The target is the protein component of ribonuclease P from Planctomycetota, part of the enzyme that trims the 5′ ends of precursor tRNAs. The binder is a nanobody, numbered sequentially along its chain rather than by an antibody scheme.

Target sequence: MTARMRFPKTRRLSGNKAFDAVFAAKRSASNRLLVVYALKNSLSYSRLGISVSRRIGSAVRRNRIKRLIREAFRLERDQLPAGYDFVCVARASEKPLLADYRKALVTVAARAIASKASPRREKNTPEG

Starting nanobody: QVQLQESGGGLVQAGGSLTLSCAVSGLTFSDSYMGWFRQAPGKEREFVAAISRSGGSTYYTDSVKGRFTISRDNAKNTVFLQMNSLKPEDTAVYYCAAVNLDLEDLWYEKRLYHYWGQGTQVTVSS

Modelled complex:
């Protein structure tokens, strides 16, 4: 456990201005659980902001989803790139587990970072 | 360069109708989620309506349900907003918005839309 840092509150992205900057970068990807936006920062570590779909319902459910995503971010720190500000927008879904968010976060964040490298690109196929 | 161009705004009496159009270029329109937002003076831009990439799903803010209809023509790269039974509180600048993401349940969230038109004024007099 000492080799894995806790996720202090300073690793949270907060404030409308910070969220808006990440959204404005338009570097994003999604799956059925998350939409993730990414913006390169000037820090040695990554930060996370969380927005939850209004369609998820009650504040209790929304806060539970936020806690799951923060825990996923903490546990997957070594798999996630450092030096990015991430905003995760959680979609409505049936009873997602911590493991679901761990897998989704790593996969979708990587695709978000790569999205500017392949703008408007259809898959490279022989016809294409 | 992605461009969205709204048209069809104007002055109309309460109870009247307008059709807004938004012509889209510079992106693959059939892969886009489209939305209409509006901004009244001194207020934040708010969600009005959205339509899925295929046109199979449509969504509306509560205050316009039953009065407004969003549609799209993928052959003409155009999204429409039919506005019926207009009320003075519908007065606003209306913006077309687009993104090449499947929004599903996030259709209301303006920050997820990447491209925006310049807006068209709709004024409803009593």
């Amino acid at each position: 456990m000492t080799a894995r840092m806790r996720f202090p509150k300073t690793r949270r992205l907060s404030g409308n201005k910070a969220f808006d900057a990440v959204f404005a970068a338009k570097r994003s990807a999604s799956n059925r659980l998350l939409v993730v936006y990414a913006l390169k920062n000037s820090l040695s570590y990554s930060r996370l902001g969380i927005s939850v779909s209004r369609r998820i319902g009650s504040a209790v459910r929304r806060n539970r989803i936020k806690r799951l995503i923060r825990e996923a971010f903490r546990l997957e720190r070594d798999q996630l790139p450092a030096g990015y500000d991430f905003v995760c927008v959680a979609r409505a879904s049936e009873k997602p587990l911590l493991a679901d968010y761990r897998k989704a976060l790593v996969t979708v964040a990587a695709r978000a970072i790569a999205s500017k490298a392949s703008p408007r690109r259809e898959k490279n196929t022989p016809e294409g | 360069q992605v461009q969205l161009q709204e048209s069809g705004g104007g002055l109309v009496q309460a109870g009247g109708s307008l059709t807004l159009s938004c012509a889209v270029s510079g992106l693959t329109f059939s892969d886009s989620y489209m939305g209409w937002f509006r901004q009244a003076p001194g207020k934040e831009r708010e969600f009005v309506a959205a339509i899925s990439r295929s046109g199979g799903s449509t969504y509306y803010t509560d205050s316009v349900k039953g009065r407004f209809t969003i549609s799209r023509d993928n052959a003409k790269n155009t999204v429409f907003l039919q506005m019926n039974s207009l009320k003075p509180e519908d007065t606003a600048v209306y913006y077309c918005a687009a993104v090449n993401l499947d929004l599903e349940d996030l259709w209301y969230e303006k920050r997820l839309y990447h491209y925006w038109g310049q807006g068209t004024q709709v004024t409803v007099s009593s």

The site spans a sheet face (S28, S30, V35, Y37, S51, V89, A90), helix residues F19, F23 and R55, and loops carrying K26, S53, R91, A92, A117, S118, R120 and R121. The starting nanobody meets it through CDR3, with E104 and D105 beside the target's R91, and L106 and L112 against the sheet. All structures and outcomes here come from computational prediction, with nothing measured in an assay.

## Design 1: L101F+E109D

Following L101F+E109D, both in CDR3, the binder is predicted to bind the target more strongly. L101 only grazes the target's S28, S30, V35 and Y37, whereas the larger phenylalanine rests against V35, a natural partner for a hydrophobic ring. E109 has no lasting contact, and D109 just brushes the target's V89.

Elsewhere, the binder's D105 gains a salt bridge to R91, and its R111 a hydrogen bond to S51. The two mutations share the credit, and both go into the running best.

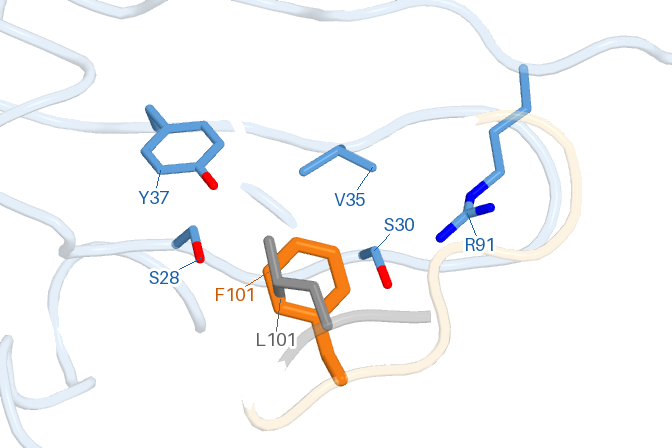
L101F near the target's S28, S30, V35, Y37 and R91, with the old side chain in gray, the new one in orange and target residues in blue. These views use one predicted model apiece and draw its polar contacts as dashes; the discussion ignores those that don't recur across predictions.

## Design 2: H114E

The binder bearing H114E is expected to engage the target far less tightly than the running best does. H114, in CDR3, lies against the target's K26 and Y37, hydrogen bonding to Y37 and, through its backbone, to K26.

Glutamate might seem a good match for a lysine, but the variant has no reliable modelled pose. The likely lesson is that histidine's flat, polar ring offers something a negative charge cannot replace. H114 stays.

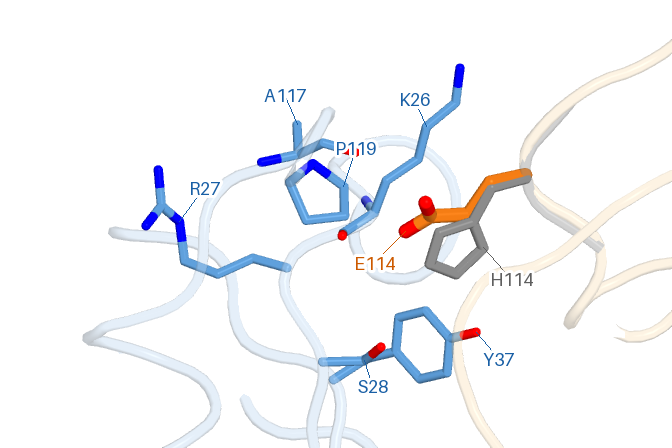
H114E laid onto the earlier design's pose, near the target's K26, S28 and Y37.

## Design 3: T28L

With T28L, the binder is predicted to grip the target better. In CDR1, T28 makes only glancing contact with the target's R120. Leucine packs against E122, and the binder's Y115 now settles against P119.

Charged residues have hydrocarbon stems, and a longer nonpolar side chain may reach them more easily in the target's C-terminal tail. T28L joins the running best.

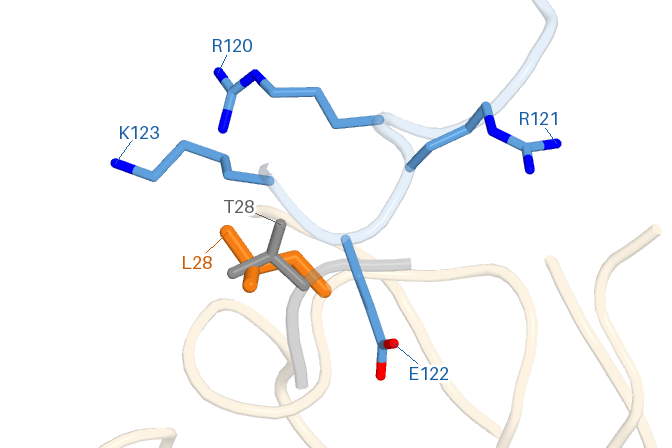
T28L beside the target's R120, R121, E122 and K123.

## Design 4: D105E

Following D105E, the target is expected to be bound worse than by the running best. D105, in CDR3, packs against the target's R91 and A92, forms a salt bridge with R91 and hydrogen bonds to the backbone of A92.

Glutamate keeps all of this, so the contacts do not explain the loss. Its extra methylene may make the same arrangement more strained. Aspartate is retained.

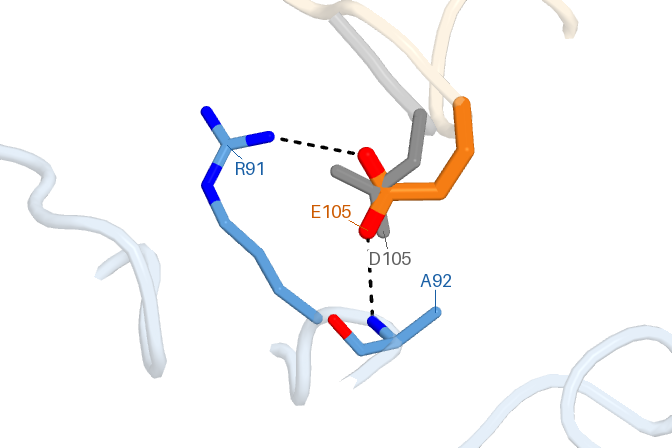
D105E next to the target's R91 and A92.

## Design 5: L112W+Y115L

Our model suggests that L112W+Y115L, both in CDR3, greatly hinders recognition of the target. L112 sits against the target's F23, Y37 and V89, with a backbone hydrogen bond to Y37, while Y115 leans on P119.

The variant cannot be placed with confidence. Tryptophan may be too bulky for the space that leucine fills, but the simultaneous loss of the tyrosine ring prevents assigning blame. Neither mutation is kept.

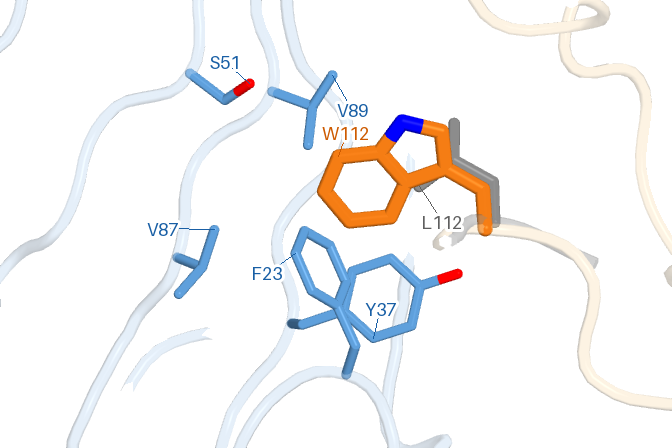
L112W laid onto the earlier design's pose, among the target's F23, Y37, S51, V87 and V89.

## Design 6: D105Y

In terms of predicted binding, D105Y makes the binder far inferior to the running best. Tyrosine replaces the small carboxylate that links the target's R91 to the A92 backbone, and no dependable pose emerges.

A large neutral ring cannot form the salt bridge and may also crowd this loop. With the glutamate result, this suggests that both charge and length matter. D105 remains.

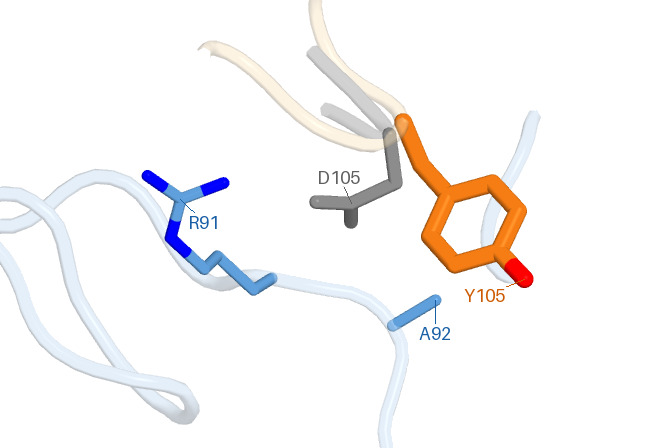
D105Y laid onto the earlier design's pose, beside the target's R91 and A92.

## Design 7: G26W

Following G26W, the binder is predicted to bind more weakly. Its G26, in CDR1, lightly touches the target's P119, R120 and R121, but tryptophan finds no steady partner.

Glycine permits close approach and backbone angles that other residues resist, either of which could matter here. The running best keeps it.

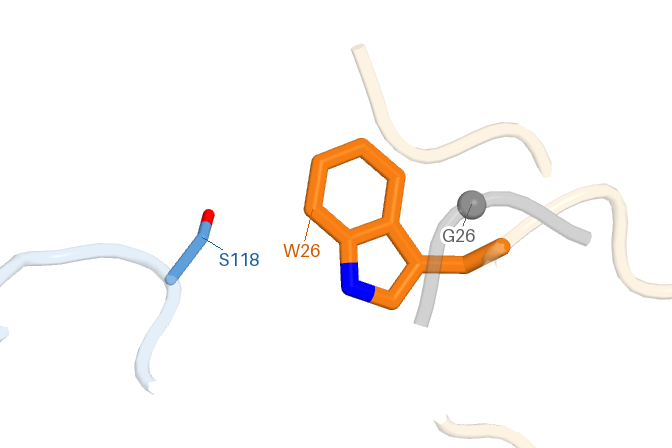
G26W near the target's S118.

## Design 8: D31N+F101L

The binder bearing D31N+F101L is expected to engage the target less tightly than the running best does. In CDR1, neutral N31 gives up the salt bridge between D31 and the target's R120. In CDR3, the return to leucine trades packing on V35 for faint contact with S28, S30, V35 and Y37.

The pose shifts too: the binder's V2 and Y115 come away from P119, and D105 stops packing on A92. Either mutation could be responsible, and both are dropped.

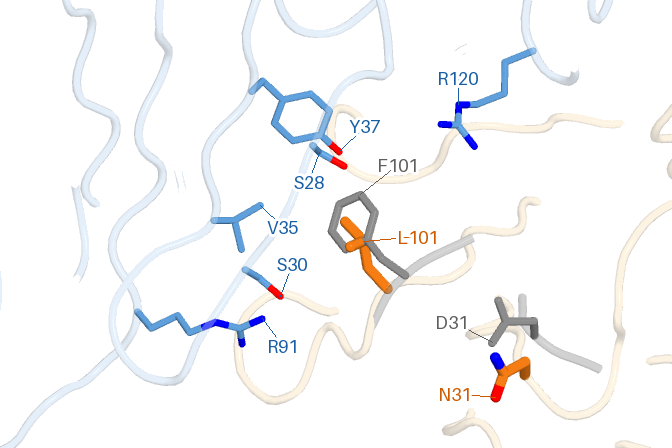
F101L and D31N with the target's S28, S30, V35, Y37, R91 and R120.

## Design 9: D31E

With D31E, the binder is predicted to grip the target about the same. Glutamate keeps the negative charge but loses the salt bridge to the target's R120, with no stable contact in its place.

That bridge therefore seems dispensable, which points tentatively to F101L as the costlier part of the previous design, although neutralizing position 31 could also matter. The running best is unchanged.

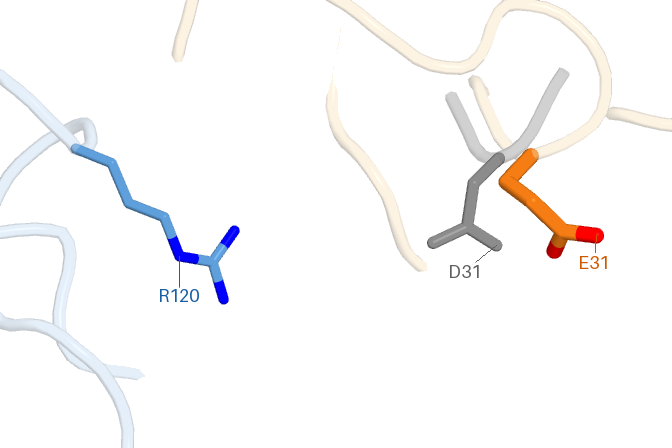
D31E near the target's R120.

## Design 10: D102S

Following D102S, the target is expected to be bound far worse than by the running best. This CDR3 residue hydrogen bonds to the target's R91 through its backbone, and serine does the same.

The contacts leave this large loss unexplained. Aspartate might help shape CDR3 or provide longer-range attraction to a basic target. D102 stays.

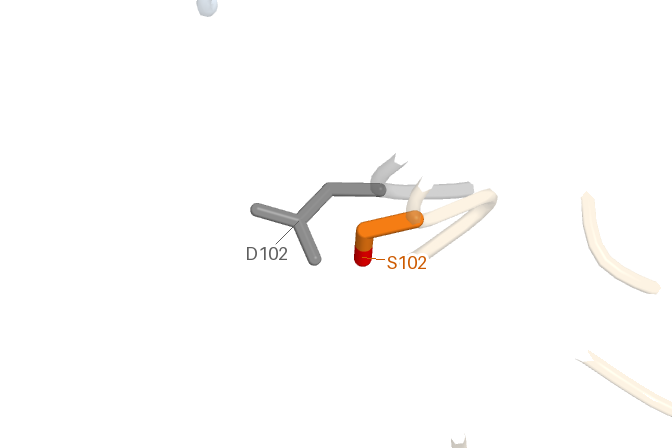
D102S, with no target residue close enough to be drawn.

## Design 11: W107A

Our model suggests that W107A enhances recognition of the target. W107, in CDR3, packs against the target's R55, while alanine has no persistent contact. The binder's D105 also loses its packing on A92.

Lost contacts alone cannot account for a gain. Although tryptophan often pairs well with arginine, its bulk here may keep the rest of the loop from seating comfortably. W107A enters the running best.

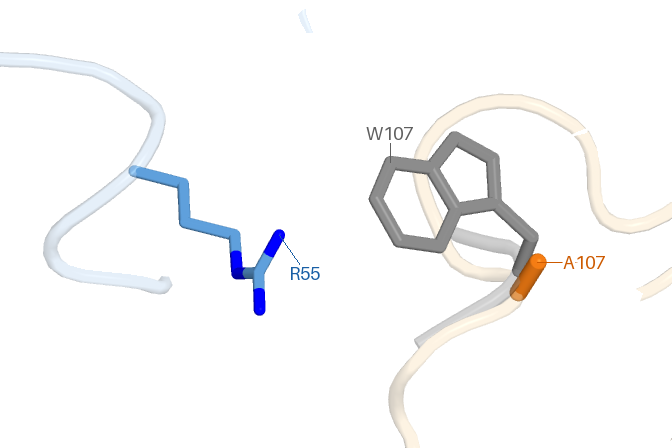
W107A beside the target's R55.

## Design 12: D105V

In terms of predicted binding, D105V leaves the binder far inferior to the running best. Valine is close to aspartate in size, but its side chain can neither pair with the target's R91 nor accept a hydrogen bond from the A92 backbone. The model finds no convincing pose.

Compactness alone is evidently not enough: all the replacements tried are consistent with a need for a short acid. D105 is kept.

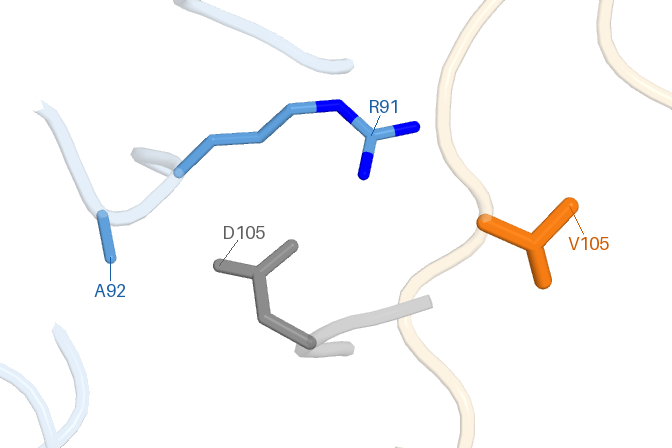
D105V laid onto the earlier design's pose, next to the target's R91 and A92.

## Design 13: F29K+D109E

Following F29K+D109E, the binder is predicted to bind much more weakly. Position 29, in CDR1, has no steady target contact before or after, and E109 loses the light touch of D109 on the target's V89.

Packing changes elsewhere: the binder's F101 loses S30, L112 loses V89 and H114 loses Y37, although D105 regains A92. F29 commonly supports CDR1 from within, so lysine could unsettle the loops, but its effect cannot be separated from that of D109E. Both are discarded.

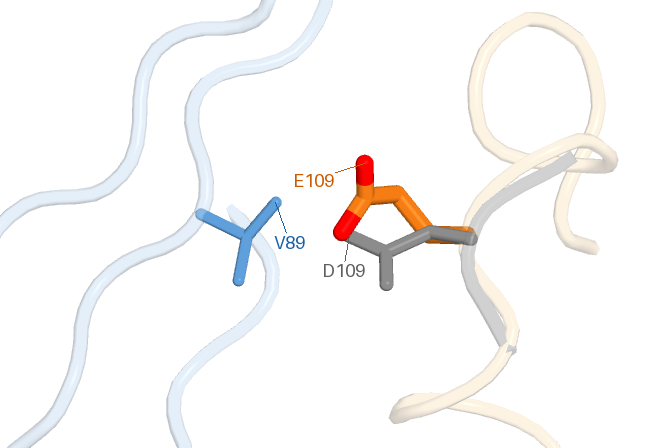
D109E near the target's V89.

## Design 14: Y115L

The binder bearing Y115L is expected to engage the target less tightly than the running best does. By now, Y115 only skims the target's K26, A117 and S118. Leucine packs on P119, and the binder's D31 regains its salt bridge to R120.

These added contacts do not explain the decline; tyrosine may instead support the base of CDR3. The loss is milder than with L112W+Y115L, hinting that the tryptophan contributed there, though the background differs. Y115 stays.

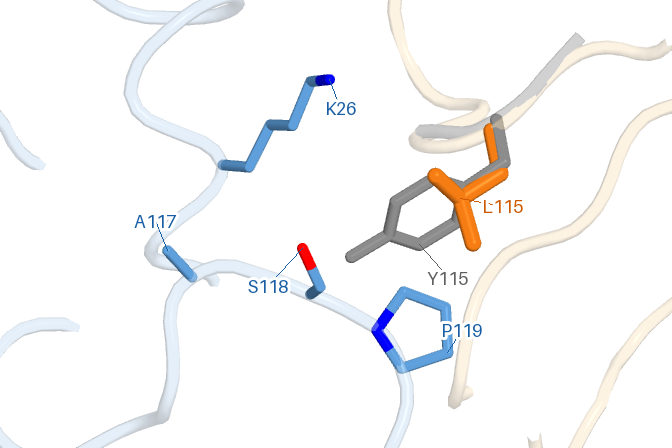
Y115L with the target's K26, A117, S118 and P119.

## Design 15: Y59K+D109P

With Y59K+D109P, the binder is predicted to grip the target far worse. Y59, in CDR2, hydrogen bonds to the target's R55, and D109 lightly touches V89. The variant yields no trustworthy pose.

Lysine could repel R55, while proline removes a charge and restricts the CDR3 backbone. Either might cause the loss, and neither is carried forward.

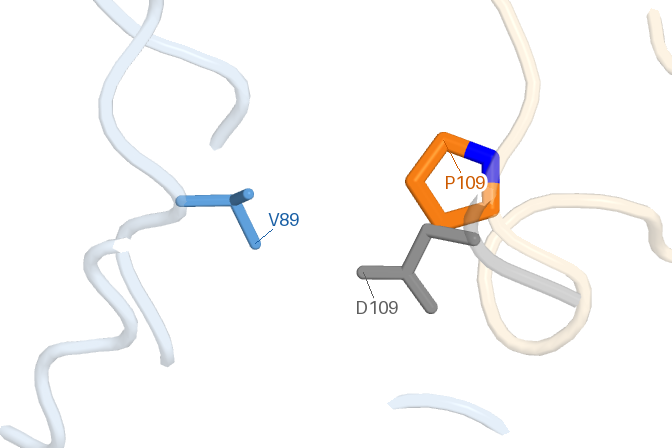
D109P laid onto the earlier design's pose, near the target's V89.

## What this target wants

The best overall is design 11, carrying T28L+L101F+W107A+E109D. It has a confidently modelled interface and is predicted to bind far better than the starting nanobody.

Final nanobody: QVQLQESGGGLVQAGGSLTLSCAVSGLLFSDSYMGWFRQAPGKEREFVAAISRSGGSTYYTDSVKGRFTISRDNAKNTVFLQMNSLKPEDTAVYYCAAVNFDLEDLAYDKRLYHYWGQGTQVTVSS

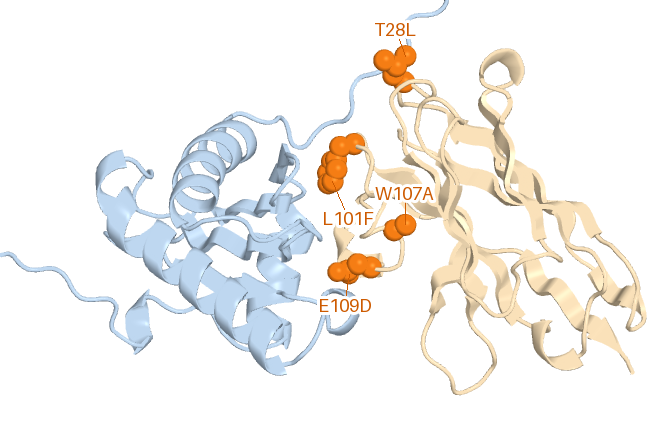
The whole final complex, with the target in pale blue, the binder in pale orange and side chains that differ from the start as orange spheres.

The predictions favor a CDR3 that combines hydrophobic packing with precise polar contacts. The binder's F101 covers S30 and V35, L106 meets V35, V89 and R91, and L112 fits against F23, Y37 and V89. The target's R91 takes backbone hydrogen bonds from D102 and L103 and a salt bridge from D105. Aspartate is preferred at both 102 and 105, and histidine at 114, against K26 and Y37.

Around this core, the binder's Y108 and R111 hydrogen bond to S53 and S51, and Y59 to R55. The models favor leucine at 28, now packed on R120, along with glycine at 26, alanine at 107 and tyrosine at 115. Position 31 accepts either acid, and D109 is supported only by paired mutations.

The predictions argue against tryptophan at 26 or 107, a longer or uncharged residue at 105, and glutamate at 114. Changes to F29, Y59 and L112 also call for caution, though none was tested alone.